The target is an MsnO8 family LLM class oxidoreductase from Pseudomonas.

Target sequence: MAATVRMAQQVEAKGSKRFWVSEHHAAPATAGSSPEILMSRIASATRIIRVGSGGVLLPNYSSLKIAENYQLLEALFPERIDLGFGRAPGADRRTGIALNVEKGKSLPYSHKVADLLGFVTGNHAPGSSYEGMQAHPHTQSRPQPFVLGASGATAEI

Starting minibinder sequence: GEEPDMASDVALQMNDPDDTVVILDSIDADVEDKITDEQISAVVDALFDQVKENGLKPGQSVTVTLVDGKVTPSEVSERSITRIR

The two are predicted to dock like this:
Amino acid sequence: MAATVRMAQQVEAKGSKRFWVSEHHAAPATAGSSPEILMSRIASATRIIRVGSGGVLLPNYSSLKIAENYQLLEALFPERIDLGFGRAPGADRRTGIALNVEKGKSLPYSHKVADLLGFVTGNHAPGSSYEGMQAHPHTQSRPQPFVLGASGATAEI
Amino acid sequence: GEEPDMASDVALQMNDPDDTVVILDSIDADVEDKITDEQISAVVDALFDQVKENGLKPGQSVTVTLVDGKVTPSEVSERSITRIR
Repeated sequence: MAATVRMAQQVEAKGSKRFWVSEHHAAPATAGSSPEILMSRIASATRIIRVGSGGVLLPNYSSLKIAENYQLLEALFPERIDLGFGRAPGADRRTGIALNVEKGKSLPYSHKVADLLGFVTGNHAPGSSYEGMQAHPHTQSRPQPFVLGASGATAEI
Repeated sequence: GEEPDMASDVALQMNDPDDTVVILDSIDADVEDKITDEQISAVVDALFDQVKENGLKPGQSVTVTLVDGKVTPSEVSERSITRIR
């Protein structure tokens, strides 16, 4: 992870506004499966660059838990956290079982996106099961959300 | 009813040059262990040279992939990135 942090520092020195890390699983040489943890290390070693995920794989997790993680990051590093999220292309079957991602029990991606945005912005859509519910920690600033789409396509919700 | 207009109301295309993002997509563990500061600097320089020569369209990013013992930046990504207000 030291080279990743050094790269972020050099990218910052070049004047780039945002440095993001992706999420991958079960790839033997992939350096990152937990972007939010790596983001904490990168943000602590940089000064002003925004640190983000390119993207966290929303189908793998609850929307509330992602919101909690990124709000904690935002509390630790105010005005510096990007929440890039995307749809997993699909892990192999063993990886999905090991991650405890049950097929057919997951909410539709559009619903998970709506829930994630409702938590992170503090503004759930009318009729949401989570109307009035907030993710913690509460922060003055909020992570900046980004939707990553398929190659050559605009992201749609 | 019309198609939902969610993308135009909630999610905006990135149209600010300052919103350019560098994504470290993948790095092999052995590259992580062996890459020198000079090699990192060369990757970062080459990446910014690609941005300078080719530019980025709104919603594009520059992706870095350091696998199979290669230390080369990836090209401008065709993956769309949409900022949400």

All structures and outcomes here are computed predictions, untested by experiment.

## Variant 1

The binder mutations Glu32Ile, Ser41His and Ser80Met together rank worse than the start, which remains the working design. Glu32 hydrogen-bonds to the target backbone from Met1 to Thr4, where a helix begins. An acid suits such a site and isoleucine cannot make those bonds, a likely cost. His41 also loses a backbone hydrogen bond to target Gln10, while Met80 keeps the one to target Gly149.

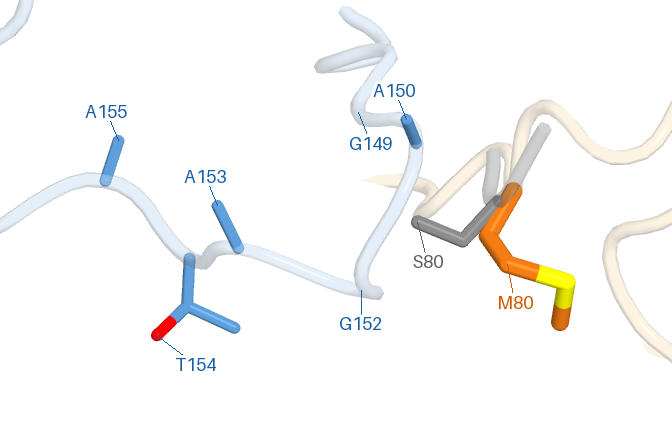
Ser80Met near target Gly149, Ala150 and Thr154, with the old side chain gray, the new one orange and target residues blue. In every panel, a dashed line is a polar contact in that particular model; a bond that most other predictions lack is treated as absent in the text.

## Variant 2

Arg85Ser ranks about the same and is not kept. Neither side chain makes lasting contact with the target, which fits the lack of effect.

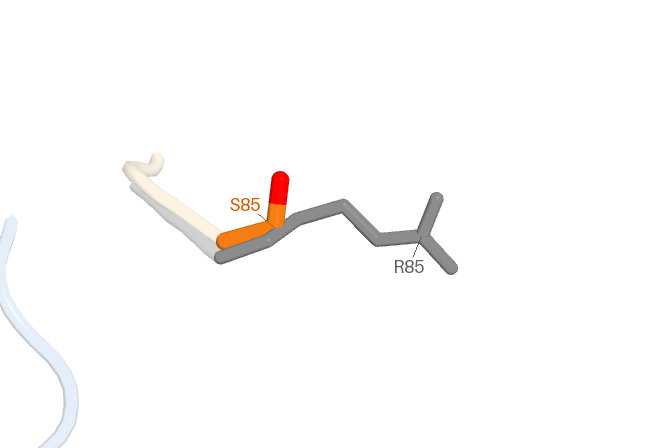
Arg85Ser, with no target residue near enough to draw.

## Variant 3

With Val10Trp, Asp25Leu and Asp37Val, the design ranks worse. Asp25's hydrogen bonds to target Ser22 and His24 disappear, as does Asp37's salt bridge to target Arg6. Binder position 10 has no stable contact either way, so the lost polar pairings are the likelier causes.

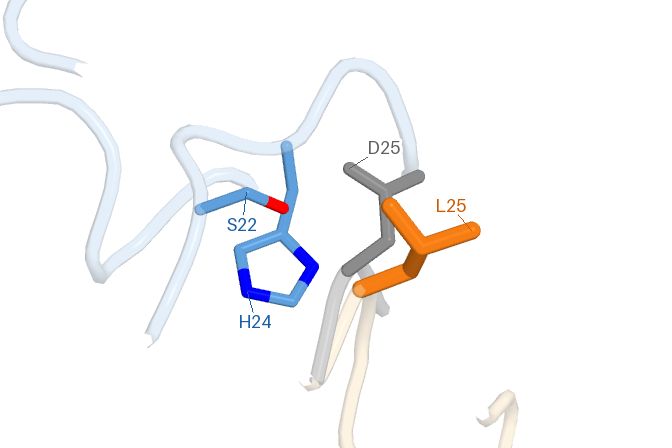
Asp25Leu beside target Ser22 and His24.

## Variant 4

Asp25Ala with Ile84Ala ranks worse. Position 25 again loses its hydrogen bonds. Ile84 nestles among target Phe85, Leu117, Pro145 and Val147, whereas the shorter alanine reaches only Leu117 and Pro145. Either loss could matter.

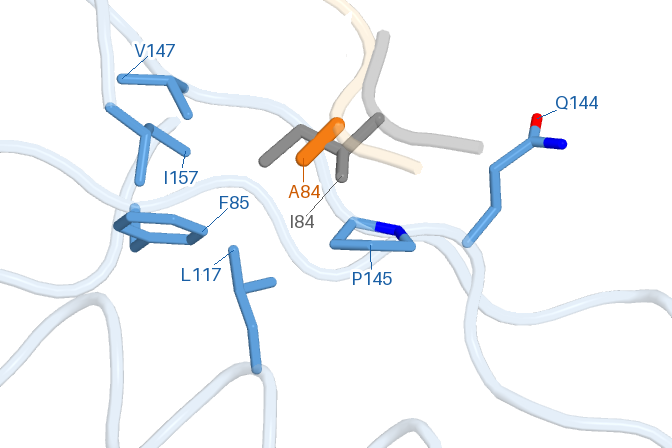
Ile84Ala among target Phe85, Leu117, Pro145 and Val147.

## Variant 5

Asp19Glu ranks far better and gives the new working design. In this binder loop, aspartate forms a salt bridge with target Arg18; glutamate instead pairs with target Lys17 and lies against it. The extra methylene probably helps the charge reach into this basic patch. Contacts also shift elsewhere, with binder Leu12 and Leu24 now meeting target Met7.

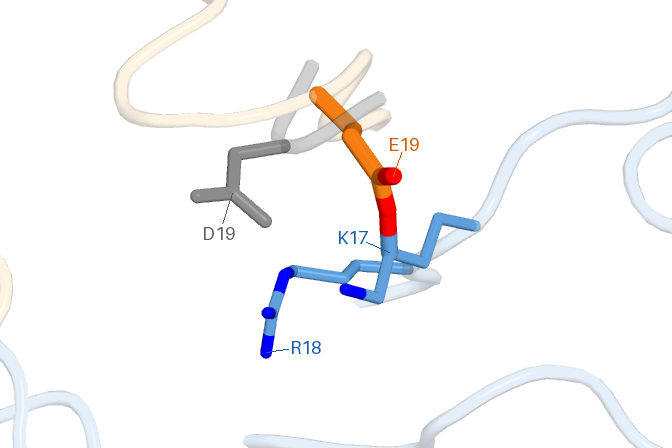
Asp19Glu beside target Lys17 and Arg18.

## Variant 6

Thr82Val ranks worse than the new working design. The backbone hydrogen bond to target Val147 survives, but side-chain packing moves from target Thr154 to Val147. Valine is about the size of threonine, which suggests that the hydroxyl is useful here.

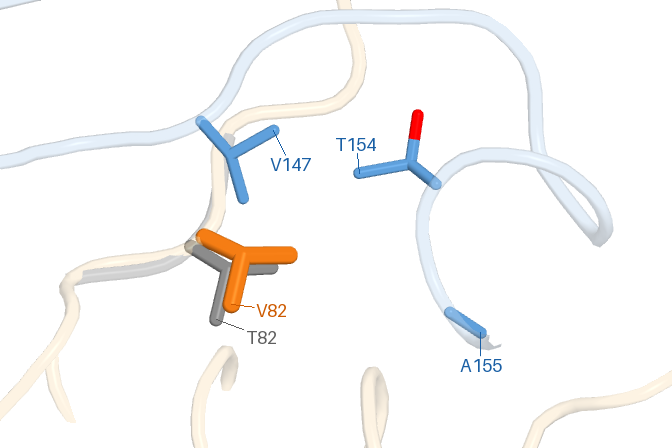
Thr82Val near target Val147, Thr154 and Ala155.

## Variant 7

Pairing Gln13Asp with Asn54Arg ranks worse. Neither position holds a target contact before or after. Binder Leu12 and Leu24 leave target Met7, but no direct contact explains the result.

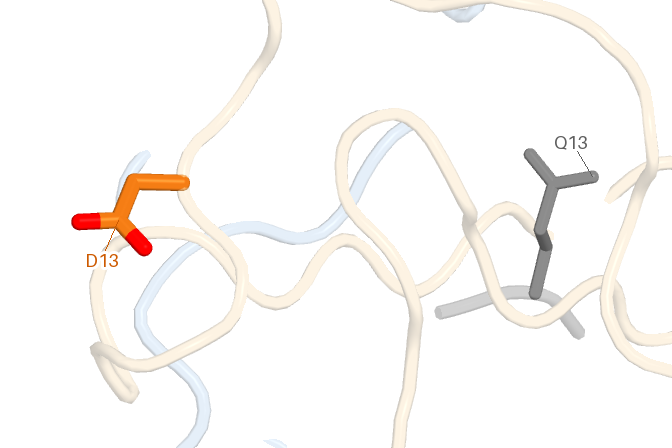
Gln13Asp, with the old binder overlaid on the new pose and no target residue near enough to draw.

## Variant 8

Ile81Val plus Thr82Val ranks worse. The smaller Val81 still rests against target Trp20 and Phe146, and Val82 repeats its shift toward target Val147. Since Thr82Val is unfavorable alone, Ile81Val need not be at fault.

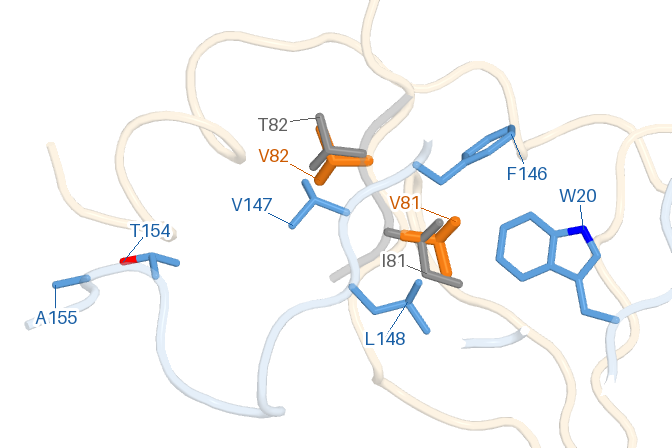
Ile81Val and Thr82Val near target Trp20, Phe146, Val147 and Thr154.

## Variant 9

Phe48Leu and Glu78Ala together rank far worse. From the binder's helix, Phe48 spans target Val11 and Lys14; leucine keeps only Lys14. Ala78 gives up a glancing contact with target Ser151. Losing the ring's broad surface may hurt, though the mutations are not separated.

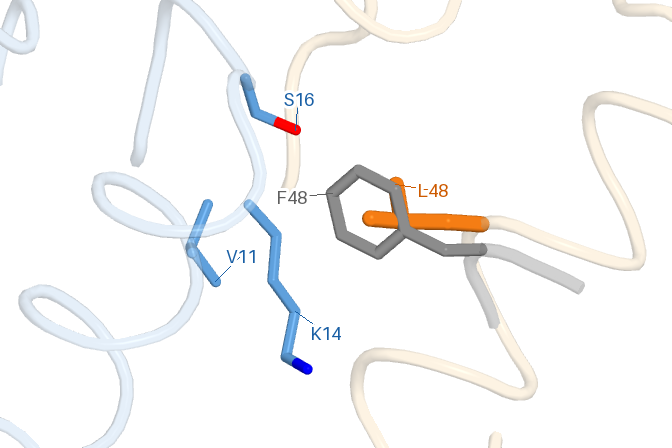
Phe48Leu beside target Val11, Lys14 and Ser16.

## Variant 10

The variant carrying Val10Tyr and Thr82Tyr ranks worse. Binder position 10 loses its faint contact with target Met7, and Tyr82 packs against target Val147 instead of Thr154. A hydroxyl on a large ring may be no substitute for compact threonine.

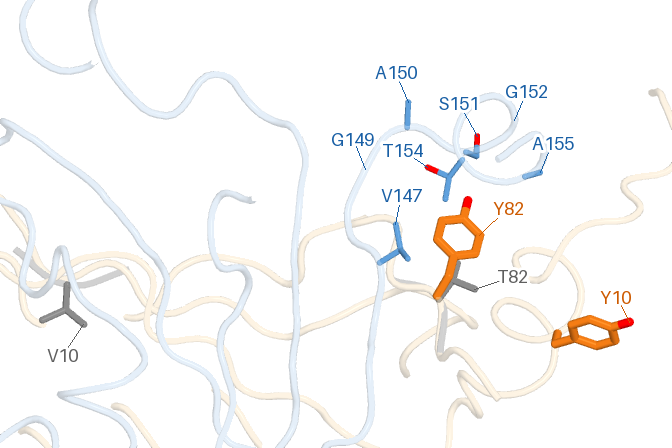
Thr82Tyr and Val10Tyr, with target residues including Val147, Gly149 and Thr154.

## Variant 11

Combining Val22Leu with Thr82Tyr ranks far worse. Val22 sits in a binder strand paired with the target's, its side chain against target Val11 and Phe19. Leucine keeps the backbone bonds but loses Val11, while Tyr82 contacts target Val147, Thr154 and Ala155. The larger drop than in the previous variant suggests that β-branched valine fits position 22 better.

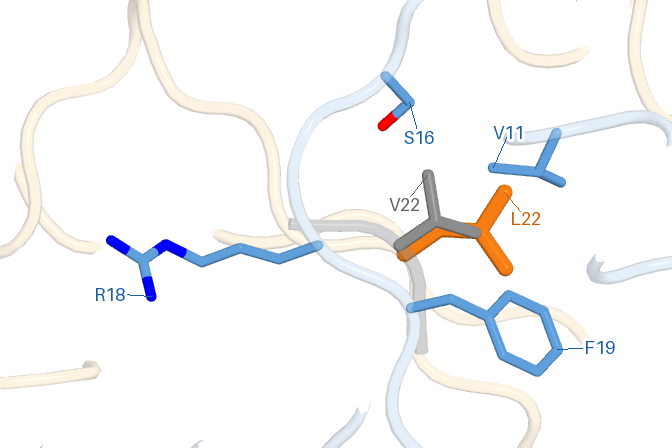
Val22Leu near target Val11, Arg18 and Phe19.

## Variant 12

On its own, Glu78Asp ranks worse. The shorter loop residue no longer grazes target Ser151. Elsewhere, binder Leu12 leaves target Met7 and binder Phe48 leaves target Val11, so the small local loss may not be the whole explanation.

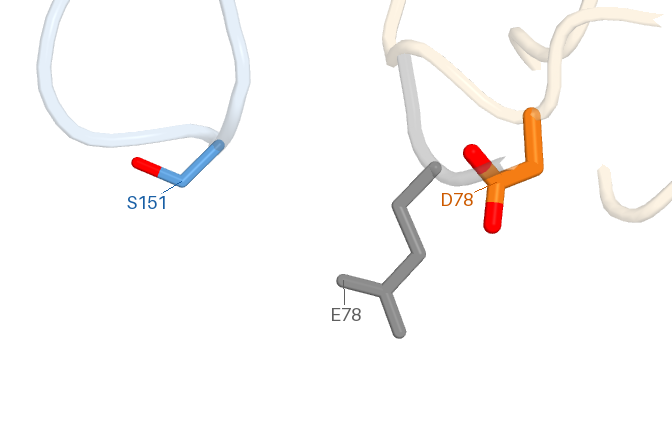
Glu78Asp near target Ser151.

## Variant 13

Ser8Val, Asp28Asn and Ser41Gln rank better, and all three enter the working design. Val8 brings a nonpolar group just within reach of target Met7, and Asn28 only brushes a target loop, as aspartate does. Gln41 packs along target Gln10, where serine offers a hydrogen bond. Added packing on this target helix may help, but no single mutation can be credited.

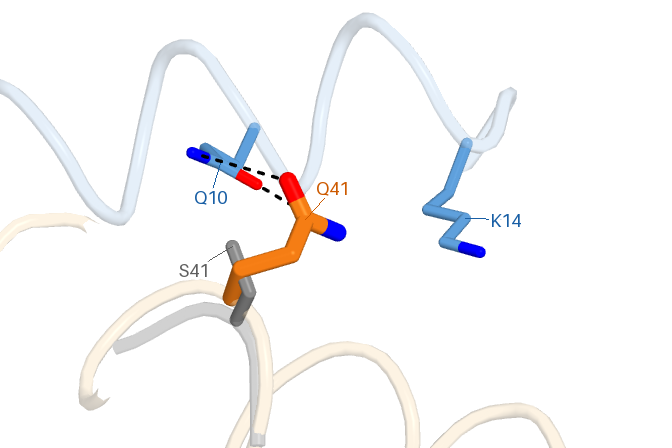
Ser41Gln beside target Gln10 and Lys14.

## Variant 14

Glu78Asp with Arg79Met ranks better, and both are carried forward. These loop positions go from no stable contact to light touches on target Ala150 and Gly149, respectively, too little to explain the gain. Glu78Asp alone ranked worse earlier, so either Met79 or the changed background may make the difference.

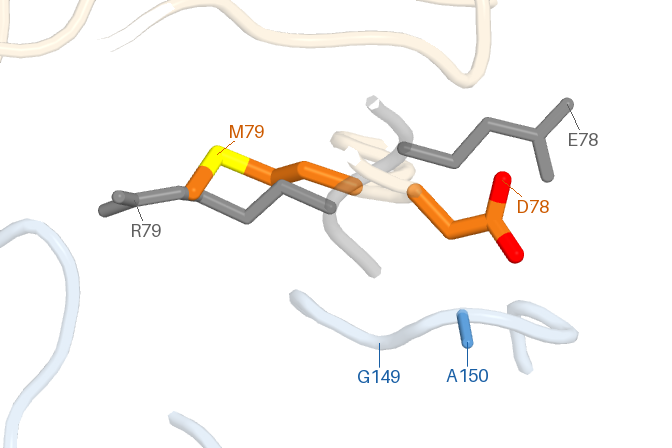
Glu78Asp and Arg79Met near target Gly149 and Ala150, with the old binder overlaid on the new pose.

## Variant 15

Ile23Val and Arg83Gln leave the ranking essentially unchanged and are not adopted. Val23 retains packing against target Trp20 and Gly54. Gln83 removes a positive charge near target Arg18 and adds a hydrogen bond to target Gln144, yet this appealing chemistry brings the pair no net gain.

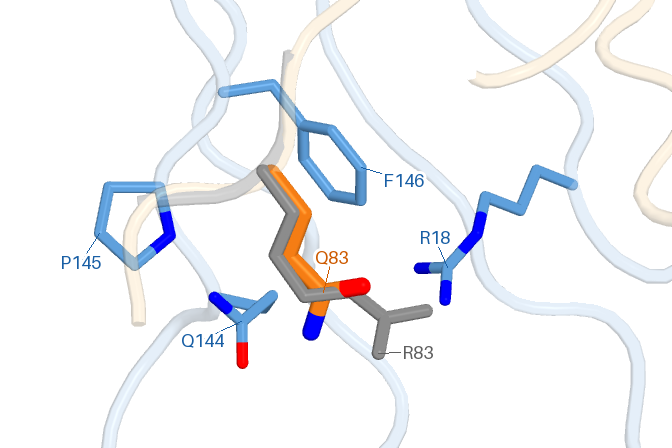
Arg83Gln near target Arg18, Gln144 and Phe146.

## Variant 16

Ser80Lys ranks worse. Both residues pair backbone to backbone with target Gly149, but serine's hydroxyl adds another hydrogen bond to that backbone. Lysine loses it, suggesting that a small polar side chain suits this spot better than a long one.

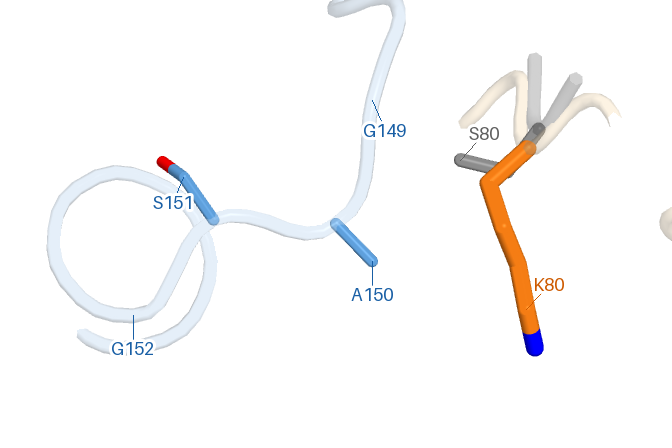
Ser80Lys beside target Gly149 through Gly152.

## Variant 17

Together, Val8Ala, Val22Gly and Ile23Leu rank far worse. Ala8 still meets target Met7, and Leu23 still meets target Trp20 and Gly54. Gly22 keeps its backbone bonds but has no side chain for target Val11 and Phe19, and may also loosen the strand, making it the main suspect.

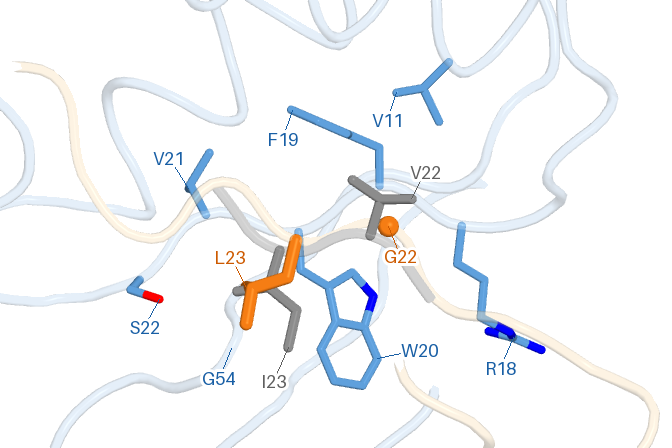
Val22Gly and Ile23Leu among target Val11, Phe19, Trp20 and Gly54.

## Variant 18

Val44Lys ranks about level with the working design and is not kept. Valine contacts target Met7, Val11 and Lys14, whereas lysine lies against target Gln10, and binder Asp45 loses its salt bridge to target Lys14. The contacts do not explain why these losses are tolerated.

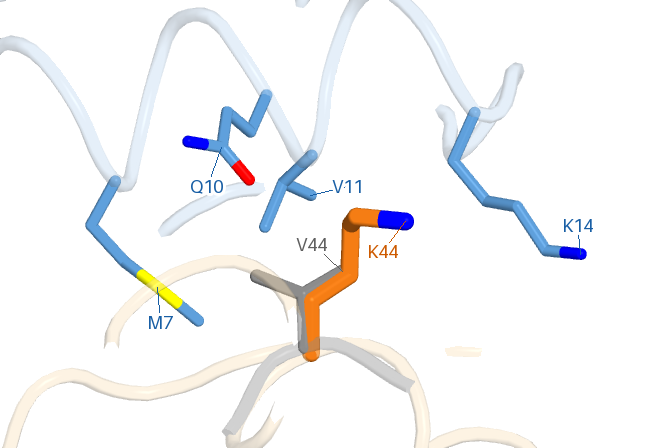
Val44Lys near target Met7, Gln10, Val11 and Lys14.

## The final design

The best design is variant 14, which ranks far better than the start and has a confidently predicted interface. It carries Ser8Val, Asp19Glu, Asp28Asn, Ser41Gln, Glu78Asp and Arg79Met.

Final sequence: GEEPDMAVDVALQMNDPDETVVILDSINADVEDKITDEQIQAVVDALFDQVKENGLKPGQSVTVTLVDGKVTPSEVSDMSITRIR

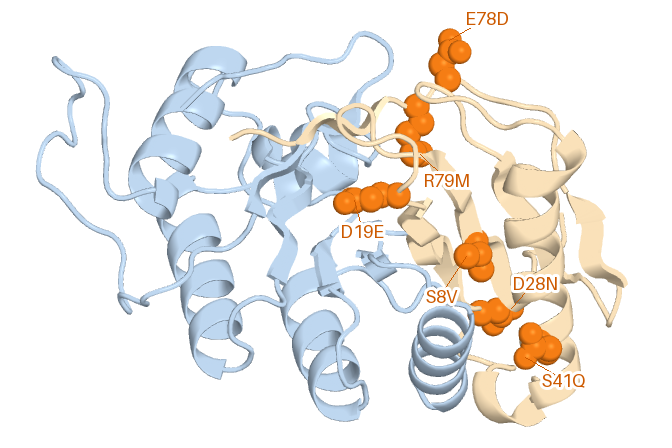
The final complex, with the target pale blue, the binder pale orange and side chains that differ from the start as orange spheres.

## What this target wants

The predictions favor two binder strands paired with target strands, each with well-fitted side chains. One places Val22 against target Val11 and Phe19, flanked by Glu19 for target Lys17 and Arg18 and by Asp25 for target Ser22 and His24. Glu19 is the only improvement isolated by a single mutation. The other strand uses small, polar Ser80 and Thr82 around a nonpolar residue at 81, with Ile84 just beyond it filling a hydrophobic patch.

Along the target's first helix, the favored design keeps acids at binder positions 32 and 37, nonpolar Ile40 and aromatic Phe48, although the evidence here comes from contacts and combined mutations. Binder positions 23, 44, 83 and 85 tolerate the substitutions tried. The predictions argue against replacing the interface acids with nonpolar residues, resizing Val22, trimming Phe48 or Ile84, and giving up the small hydroxyl side chains at 80 and 82.